Designing a minibinder against a MarR family regulator

The chemical problem at this site is to cover exposed helical surfaces rich in leucine and isoleucine while accommodating the charged side chains and backbone groups among them. Nonpolar surface gains from burial, whereas a polar group removed from water needs a new partner. The target is a MarR family transcriptional regulator from Bacillales, possibly just one domain of it, and the binder has 87 residues.

Target sequence: MLKNNTAALIGTIRDSINKLIVSELEANGIEGIVPTHGGILMFLYQKDGLSIKELTQKISRQQPTVTVLIDKLVKLGYVERKKKGRIVELP

Starting binder: SPPDEGPKSLSRKLLRRLQSIYARIGETPEGKQIKANLKRAHSMEDPDVDVEVKKDGNTITYDVRSKDILFIVEYKDGKMAMVYVNQ

Backbone model:
Amino acid sequence: MLKNNTAALIGTIRDSINKLIVSELEANGIEGIVPTHGGILMFLYQKDGLSIKELTQKISRQQPTVTVLIDKLVKLGYVERKKKGRIVELP
Amino acid sequence: SPPDEGPKSLSRKLLRRLQSIYARIGETPEGKQIKANLKRAHSMEDPDVDVEVKKDGNTITYDVRSKDILFIVEYKDGKMAMVYVNQ
């Protein structure tokens, strides 16, 4: 049983869910994708053409991390960068 | 014309696959423990940890922030539907 340390509980949740998702991605042969990519694709499905700044606000406050995630999606052919950093699903 | 839309169709297929994966994970004992632990973390009301719960129709979203940890877990109709984890 976890102690009354909420921060430790949050760490446990994050580690558990990340491990389970990574294992399932591997089991399903999904390469180059981490859990965070799913959130990006969901937001773009709801509203295409979001900028990296807008995506960072929705997902994370660490813009360099979002940039790396977007670069991977571009490399794998899921999205493209338009001018002014807008991200669109490829047609 | 667009019946073979390539990457756009590919990203929608990936999103659907991810949603299926999340739903399956949520039904495992480990996934159910994650949900129980999210509820417990919310109930502890620790001022150093921000656990925000948003309910919108049939969707419940846990937005969790603790120091450098940020993750969001969304349940739709009780099933795990989306997960974001900041690494």
């Amino acid at each position: 049983m976890l102690k009354n340390n909420t921060a430790a509980l949050i760490g446990t949740i994050r580690d558990s869910i990340n491990k389970l998702i990574v294992s399932e991605l591997e089991a399903n042969g999904i390469e180059g994708i981490v859990p965070t990519h799913g959130g990006i694709l969901m937001f773009l499905y709801q509203k295409d053409g979001l900028s990296i700044k807008e995506l960072t606000q929705k997902i994370s406050r660490q813009q360099p991390t979002v940039t790396v995630l977007i670069d991977k999606l571009v490399k794998l052919g899921y999205v493209e960068r338009k001018k002014k950093g807008r991200i669109v699903e490829l047609p | 014309s667009p019946p073979d839309e390539g990457p756009k169709s590919l990203s929608r297929k990936l999103l659907r696959r991810l949603q299926s994966i999340y739903a399956r994970i949520g039904e495992t004992p480990e996934g159910k423990q994650i949900k129980a632990n999210l509820k417990r973390a919310h109930s502890m009301e620790d001022p150093d940890v921000d656990v925000e719960v948003k309910k919108d129709g049939n969707t419940i979203t846990y937005d969790v922030r603790s120091k450098d940890i940020l993750f969001i877990v969304e349940y739709k109709d009780g099933k795990m539907a989306m997960v974001y984890v900041n690494q």

All structures and effects on binding here are a prediction model's presumably reasonable guesses, not measurements. Every mutation is in the binder, and each mutant is compared with the parent sequence, meaning the best design so far.

We begin with F to L at position 71, in the binder's third strand, where the phenylalanine rests against target I10, I13 and R14. In summary, predicted binding moves upward, and this mutant becomes the parent sequence. The leucine packs only on target I13. The shorter contact list does not explain the gain, though a smaller side chain may let the strand settle more comfortably against the helix.

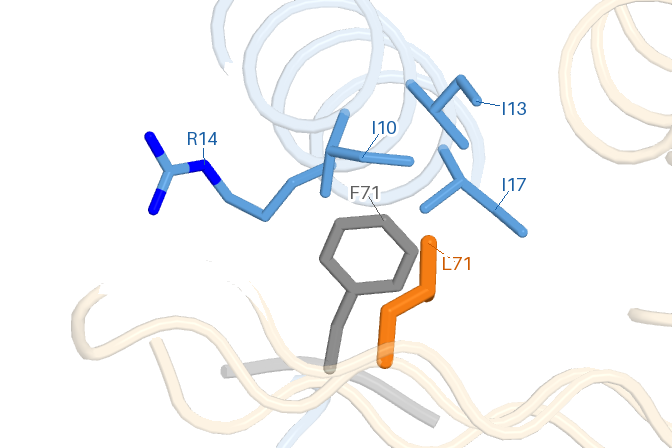
F to L at position 71 beside target I10, I13, R14 and I17, with the old side chain gray, the new one orange and the target's residues blue. Throughout, dashed lines are the polar contacts of just the one model drawn; the text follows the consensus of the predictions, so the two can differ.

Next is A to F at position 41, in the second helix, where alanine only grazes target T6, L9 and I10. Incorporating it is expected to boost affinity, so F41 is carried forward. The ring packs against those residues and target I13. It probably fills a mostly nonpolar space that a methyl group leaves open, outweighing some lost contacts elsewhere along its own helix.

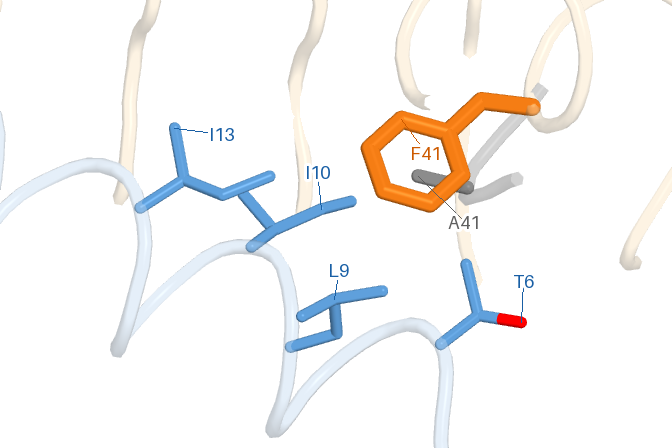
A to F at position 41, with target T6, L9, I10 and I13.

Now take S to A at position 9, near the start of the first helix. The serine hydrogen bonds to the backbone of target L90 and leans on P91. When you put alanine here, predicted affinity holds, and the parent sequence stays. Alanine hardly reaches either residue, suggesting that this bond at the target chain's end is worth little.

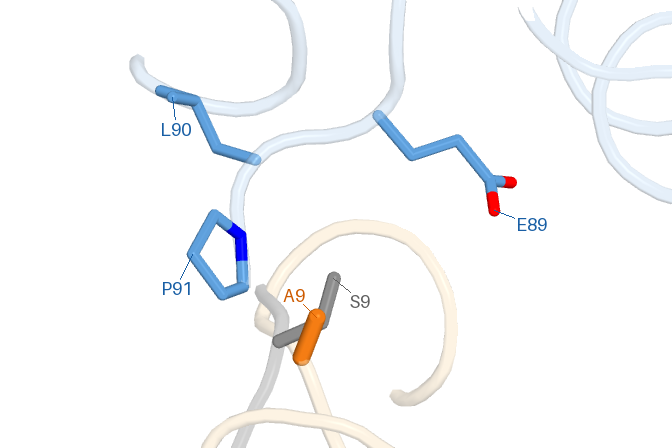
S to A at position 9, with target E89, L90 and P91.

R to Q at position 12, in the same helix, replaces an arginine that lies on target Y45 and forms a salt bridge with E89. The computed affinity roughly equals that of the parent sequence, which is retained. Glutamine hydrogen bonds to target E89 and packs against it, so a neutral partner apparently serves as well as a charged one.

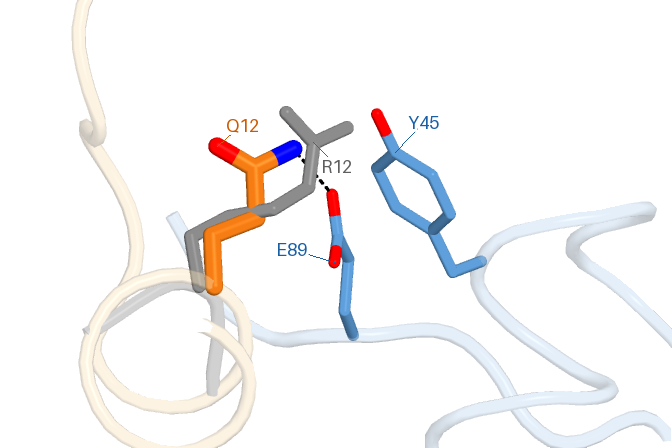
R to Q at position 12, with target Y45 and E89.

The next mutant combines R to E at position 17, S to F at position 66 and L to Q at position 70. In the first helix, R17 bonds to the backbone of target N28 and touches I30. On the strands, S66 skims target A7 and I10, while L70 rests on target S60. The prediction places this mutant far below the parent sequence, and it is dropped. Binder E17 loses the backbone bond, F66 presses on target A7 and I10, and Q70 bonds to the backbone of target S60. Binder V49 also leaves target I10, so the new ring may crowd its neighbors, but no single mutation can be blamed.

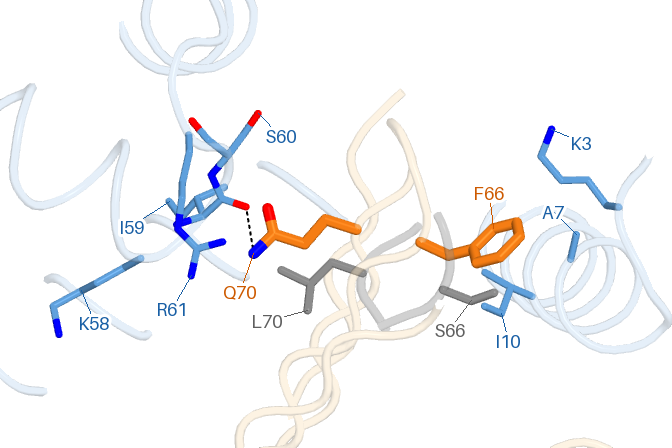
L to Q at position 70 and S to F at position 66, with target A7, I10, I59, S60 and R61.

Consider E to R at position 30, where the second helix's glutamate just brushes target L20. The modelled hold on the target is neither tighter nor looser, and the parent sequence stands. Arginine packs on target L20 and hydrogen bonds to S16, perhaps merely replacing bonds that water already supplies.

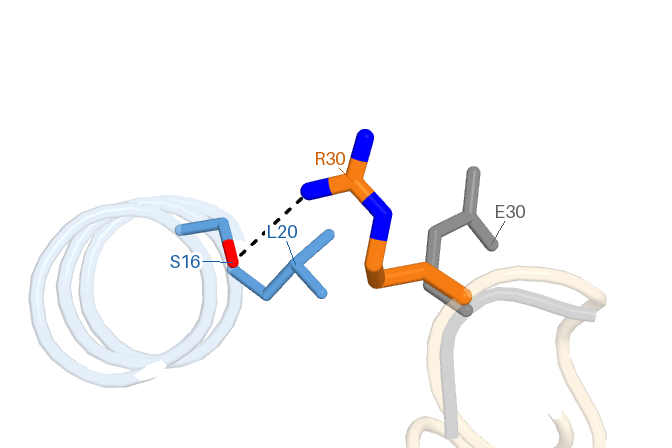
E to R at position 30, with target S16 and L20.

L to V at position 18 shortens a first-helix residue in light contact with target L25, G38 and L41. Predicted binding moves sharply downward, so leucine stays. Valine only grazes target L25, I30 and G38, the binder shifts, and its N86 loses contact with target S60 and R61. Valine is probably too short for this space, and its branching near the backbone also suits helices poorly.

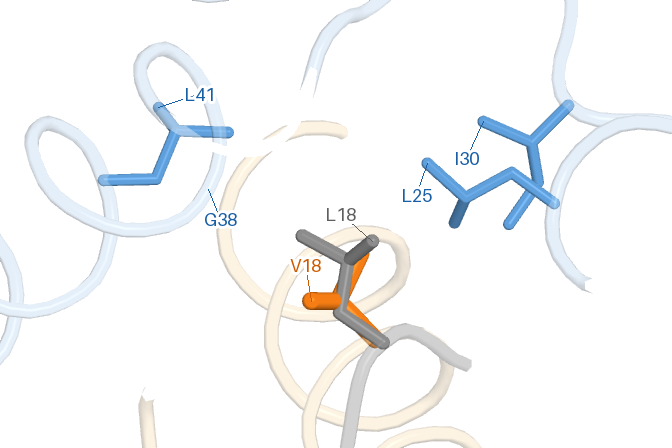
L to V at position 18, with target L25, I30, G38 and L41.

Y to F at position 84, in the fourth strand, alters a tyrosine that packs on target T36, G39 and I59 and hydrogen bonds to the backbone of I59. Incorporating it is predicted to reduce affinity greatly, and it is rejected. The ring still meets target T36 and I59, but the bond and the G39 contact disappear. Since only a hydroxyl is removed, that group likely anchors the strand.

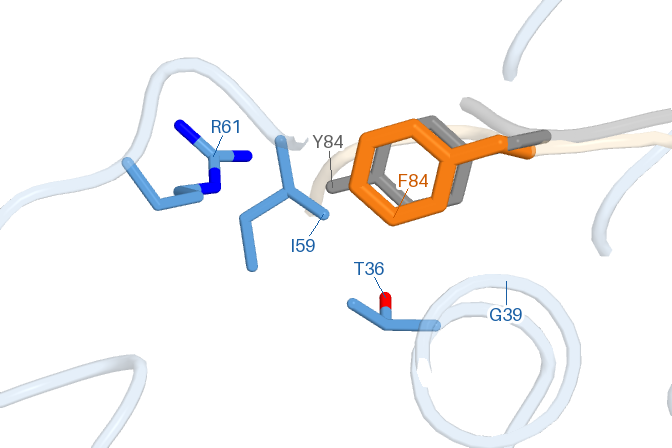
Y to F at position 84, with target T36, G39, I59 and R61.

Another mutant carries S to V at position 1, R to E at position 17 and V to T at position 49. S1 has no lasting target contact, R17 meets target N28 and I30 as before, and V49, in a loop, covers target T6 and I10. When you put these into the binder, expected affinity holds, leaving the parent sequence in place. Binder V1 stays free, E17 again loses the backbone bond, and T49 trades target I10 for a hydrogen bond to T6. Because E17 is tolerated here, the earlier large loss more likely involves position 66 or 70.

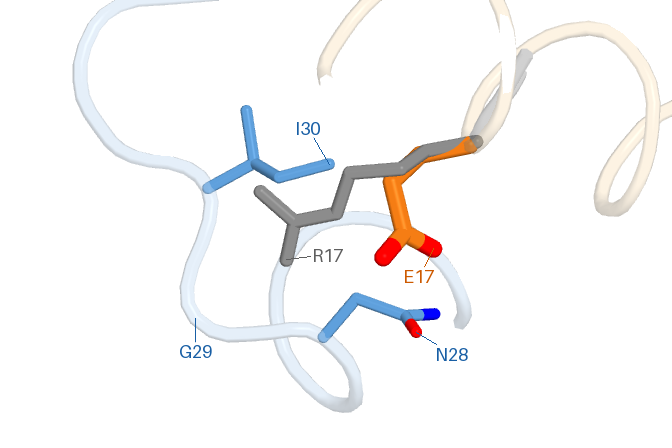
R to E at position 17, with target N28, G29 and I30.

Next come F to Y at position 41, E to D at position 74 and Q to E at position 87. F41 covers target T6, L9, I10 and I13, the third strand's E74 grazes target Q46, and the terminal Q87 bonds to target D15 and touches N18. The predicted affinity trails that of the parent sequence by a wide margin, so none is kept. Binder Y41 loses target L9, D74 has no steady partner, and E87 swaps its contacts for a salt bridge with target R61. A hydroxyl in a nonpolar patch could be costly, as could losing the D15 bond, and this mutant cannot separate them.

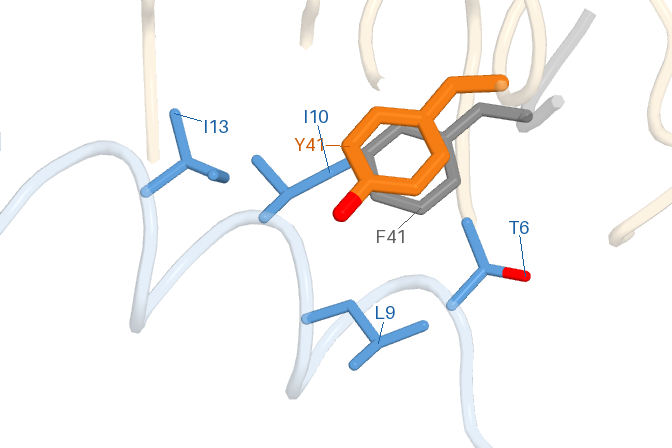
F to Y at position 41, with target T6, L9, I10 and I13.

L to Y at position 71 replaces a leucine that, in the current parent sequence, only lightly touches target I13 and I17. The model puts this mutant far below the parent sequence, and it is discarded. Tyrosine packs on target I10 and I13, but binder N37 and F41 lose I13, and V49 loses I10. Both aromatic residues tried here fare worse than leucine, suggesting that a ring competes with its neighbors for room.

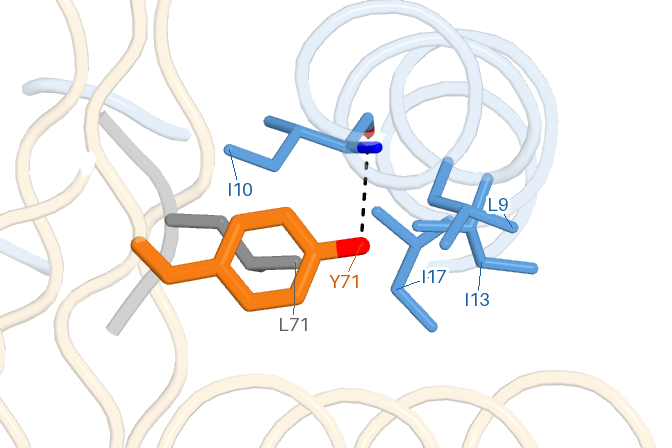
L to Y at position 71, with target L9, I10, I13 and I17.

Now combine L to N at position 15, F to Q at position 41 and D to R at position 48. The first helix's L15 packs on target L41, M42 and Y45, F41 occupies its patch around target I10, and the loop residue D48 brushes target N4. The predicted hold is looser, so the parent sequence remains. Binder N15 loses target L41 while bonding to E89, Q41 keeps target L9 and bonds to the backbone of I10, and R48 finds no steady contact. The new hydrogen bonds probably fail to repay the lost nonpolar burial, though each mutation's share is unknown.

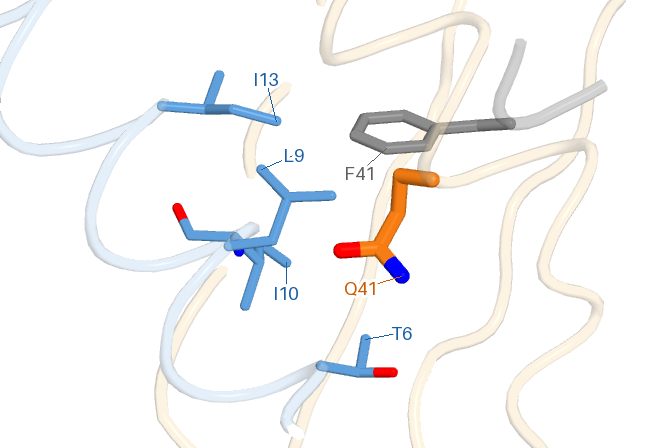
F to Q at position 41, with target T6, L9, I10 and I13.

D to S at position 46 changes a loop aspartate that hydrogen bonds to target N4 and T6. Computed binding moves in neither direction, and aspartate is retained. Serine scarcely reaches target T6, so these bonds appear dispensable.

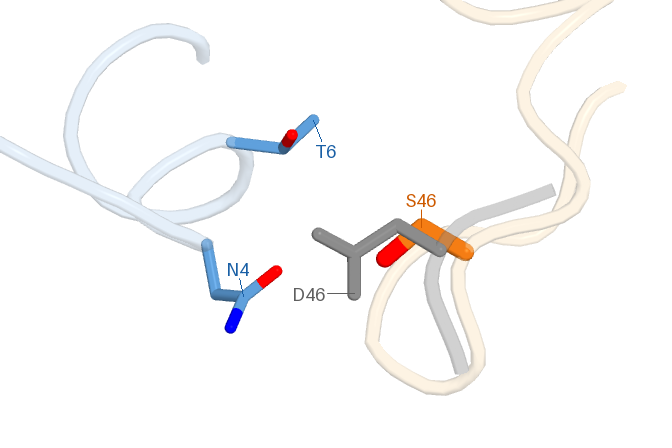
D to S at position 46, with target N4 and T6.

Then come P to L at position 3, L to F at position 18 and I to V at position 34. P3, near the binder's start, has no steady contact, L18 skims target L25, G38 and L41, and the second helix's I34 packs on target I13 and I17. Incorporating them is predicted to boost affinity, and all three enter the parent sequence. Binder L3 grazes target Y45, V34 keeps only target I17, and F18 packs on target L25, I33, H37 and G38. Better filling at position 18 is a plausible cause, consistent with valine's poor result, but it is not tested alone.

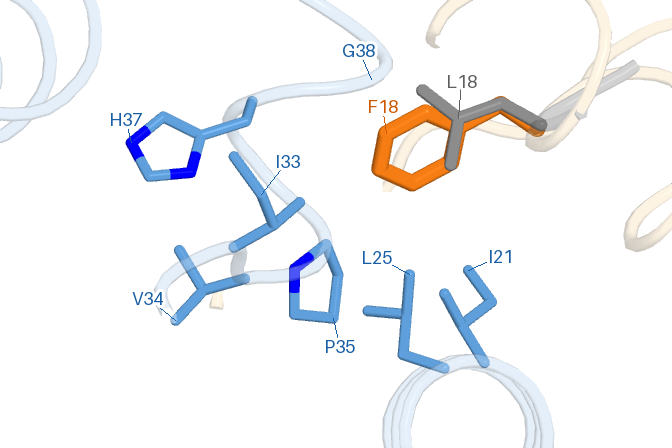
L to F at position 18, with target L25, I33, H37 and G38.

The following mutant has I to M at position 21, M to Y at position 44 and I to A at position 69. In the first helix, I21 packs on target E24 and L25. The loop's M44 rests on target T6, and the third strand's I69 on target I10 and R14. When you put these in, modelled affinity falls, and they are set aside. Binder M21 keeps the same partners, Y44 moves to target L2, and A69 loses target R14, as does the backbone bond from binder N86. Thinner packing around that arginine may contribute, though the mutations' effects cannot be separated.

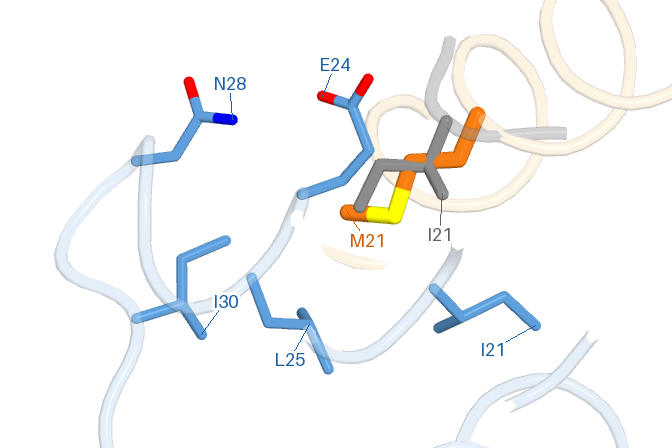
I to M at position 21, with target I21, E24, L25, N28 and I30.

Q to K at position 87 replaces a glutamine that now bonds to target R14 and D15, touches N18 and makes a backbone hydrogen bond with R61. The expected affinity about equals that of the parent sequence, which stays. Lysine keeps the backbone bond, packs on target R14, D15 and N18, and forms a salt bridge with D15, apparently an even exchange.

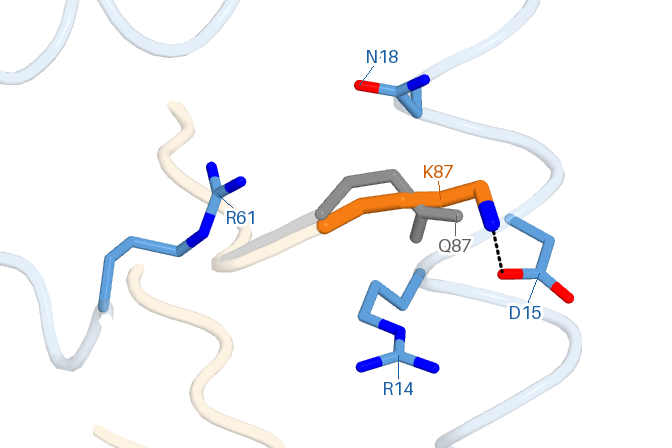
Q to K at position 87, with target R14, D15, N18 and R61.

The best design overall carries P to L at position 3, L to F at position 18, I to V at position 34, A to F at position 41 and F to L at position 71. It is predicted to bind far better than the starting binder, and its interface is modelled with confidence.

Final binder: SPLDEGPKSLSRKLLRRFQSIYARIGETPEGKQVKANLKRFHSMEDPDVDVEVKKDGNTITYDVRSKDILLIVEYKDGKMAMVYVNQ

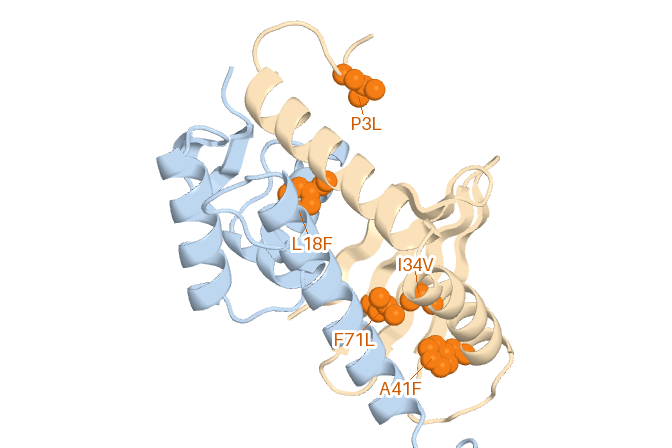
The final complex, with the target pale blue, the binder pale orange and side chains that differ from the start as orange spheres.

For this target, the predictions favor nonpolar side chains sized to their spaces. At binder position 41 they favor phenylalanine over target T6, L9, I10 and I13, with the smaller leucine nearby at position 71. Position 18 appears to need at least leucine's reach, and the best design has phenylalanine against target L25, I33, H37 and G38. The clearest polar requirement is binder Y84, whose hydroxyl meets the backbone of target I59. With less certainty, the predictions support keeping binder L15 and I69 and avoiding polar groups at position 41. They disfavor rings at position 71, valine at 18 and loss of the hydroxyl at 84. Polar contacts at binder positions 9, 12, 30, 46 and 87 can vary, and the individual changes tried there bring no predicted gain.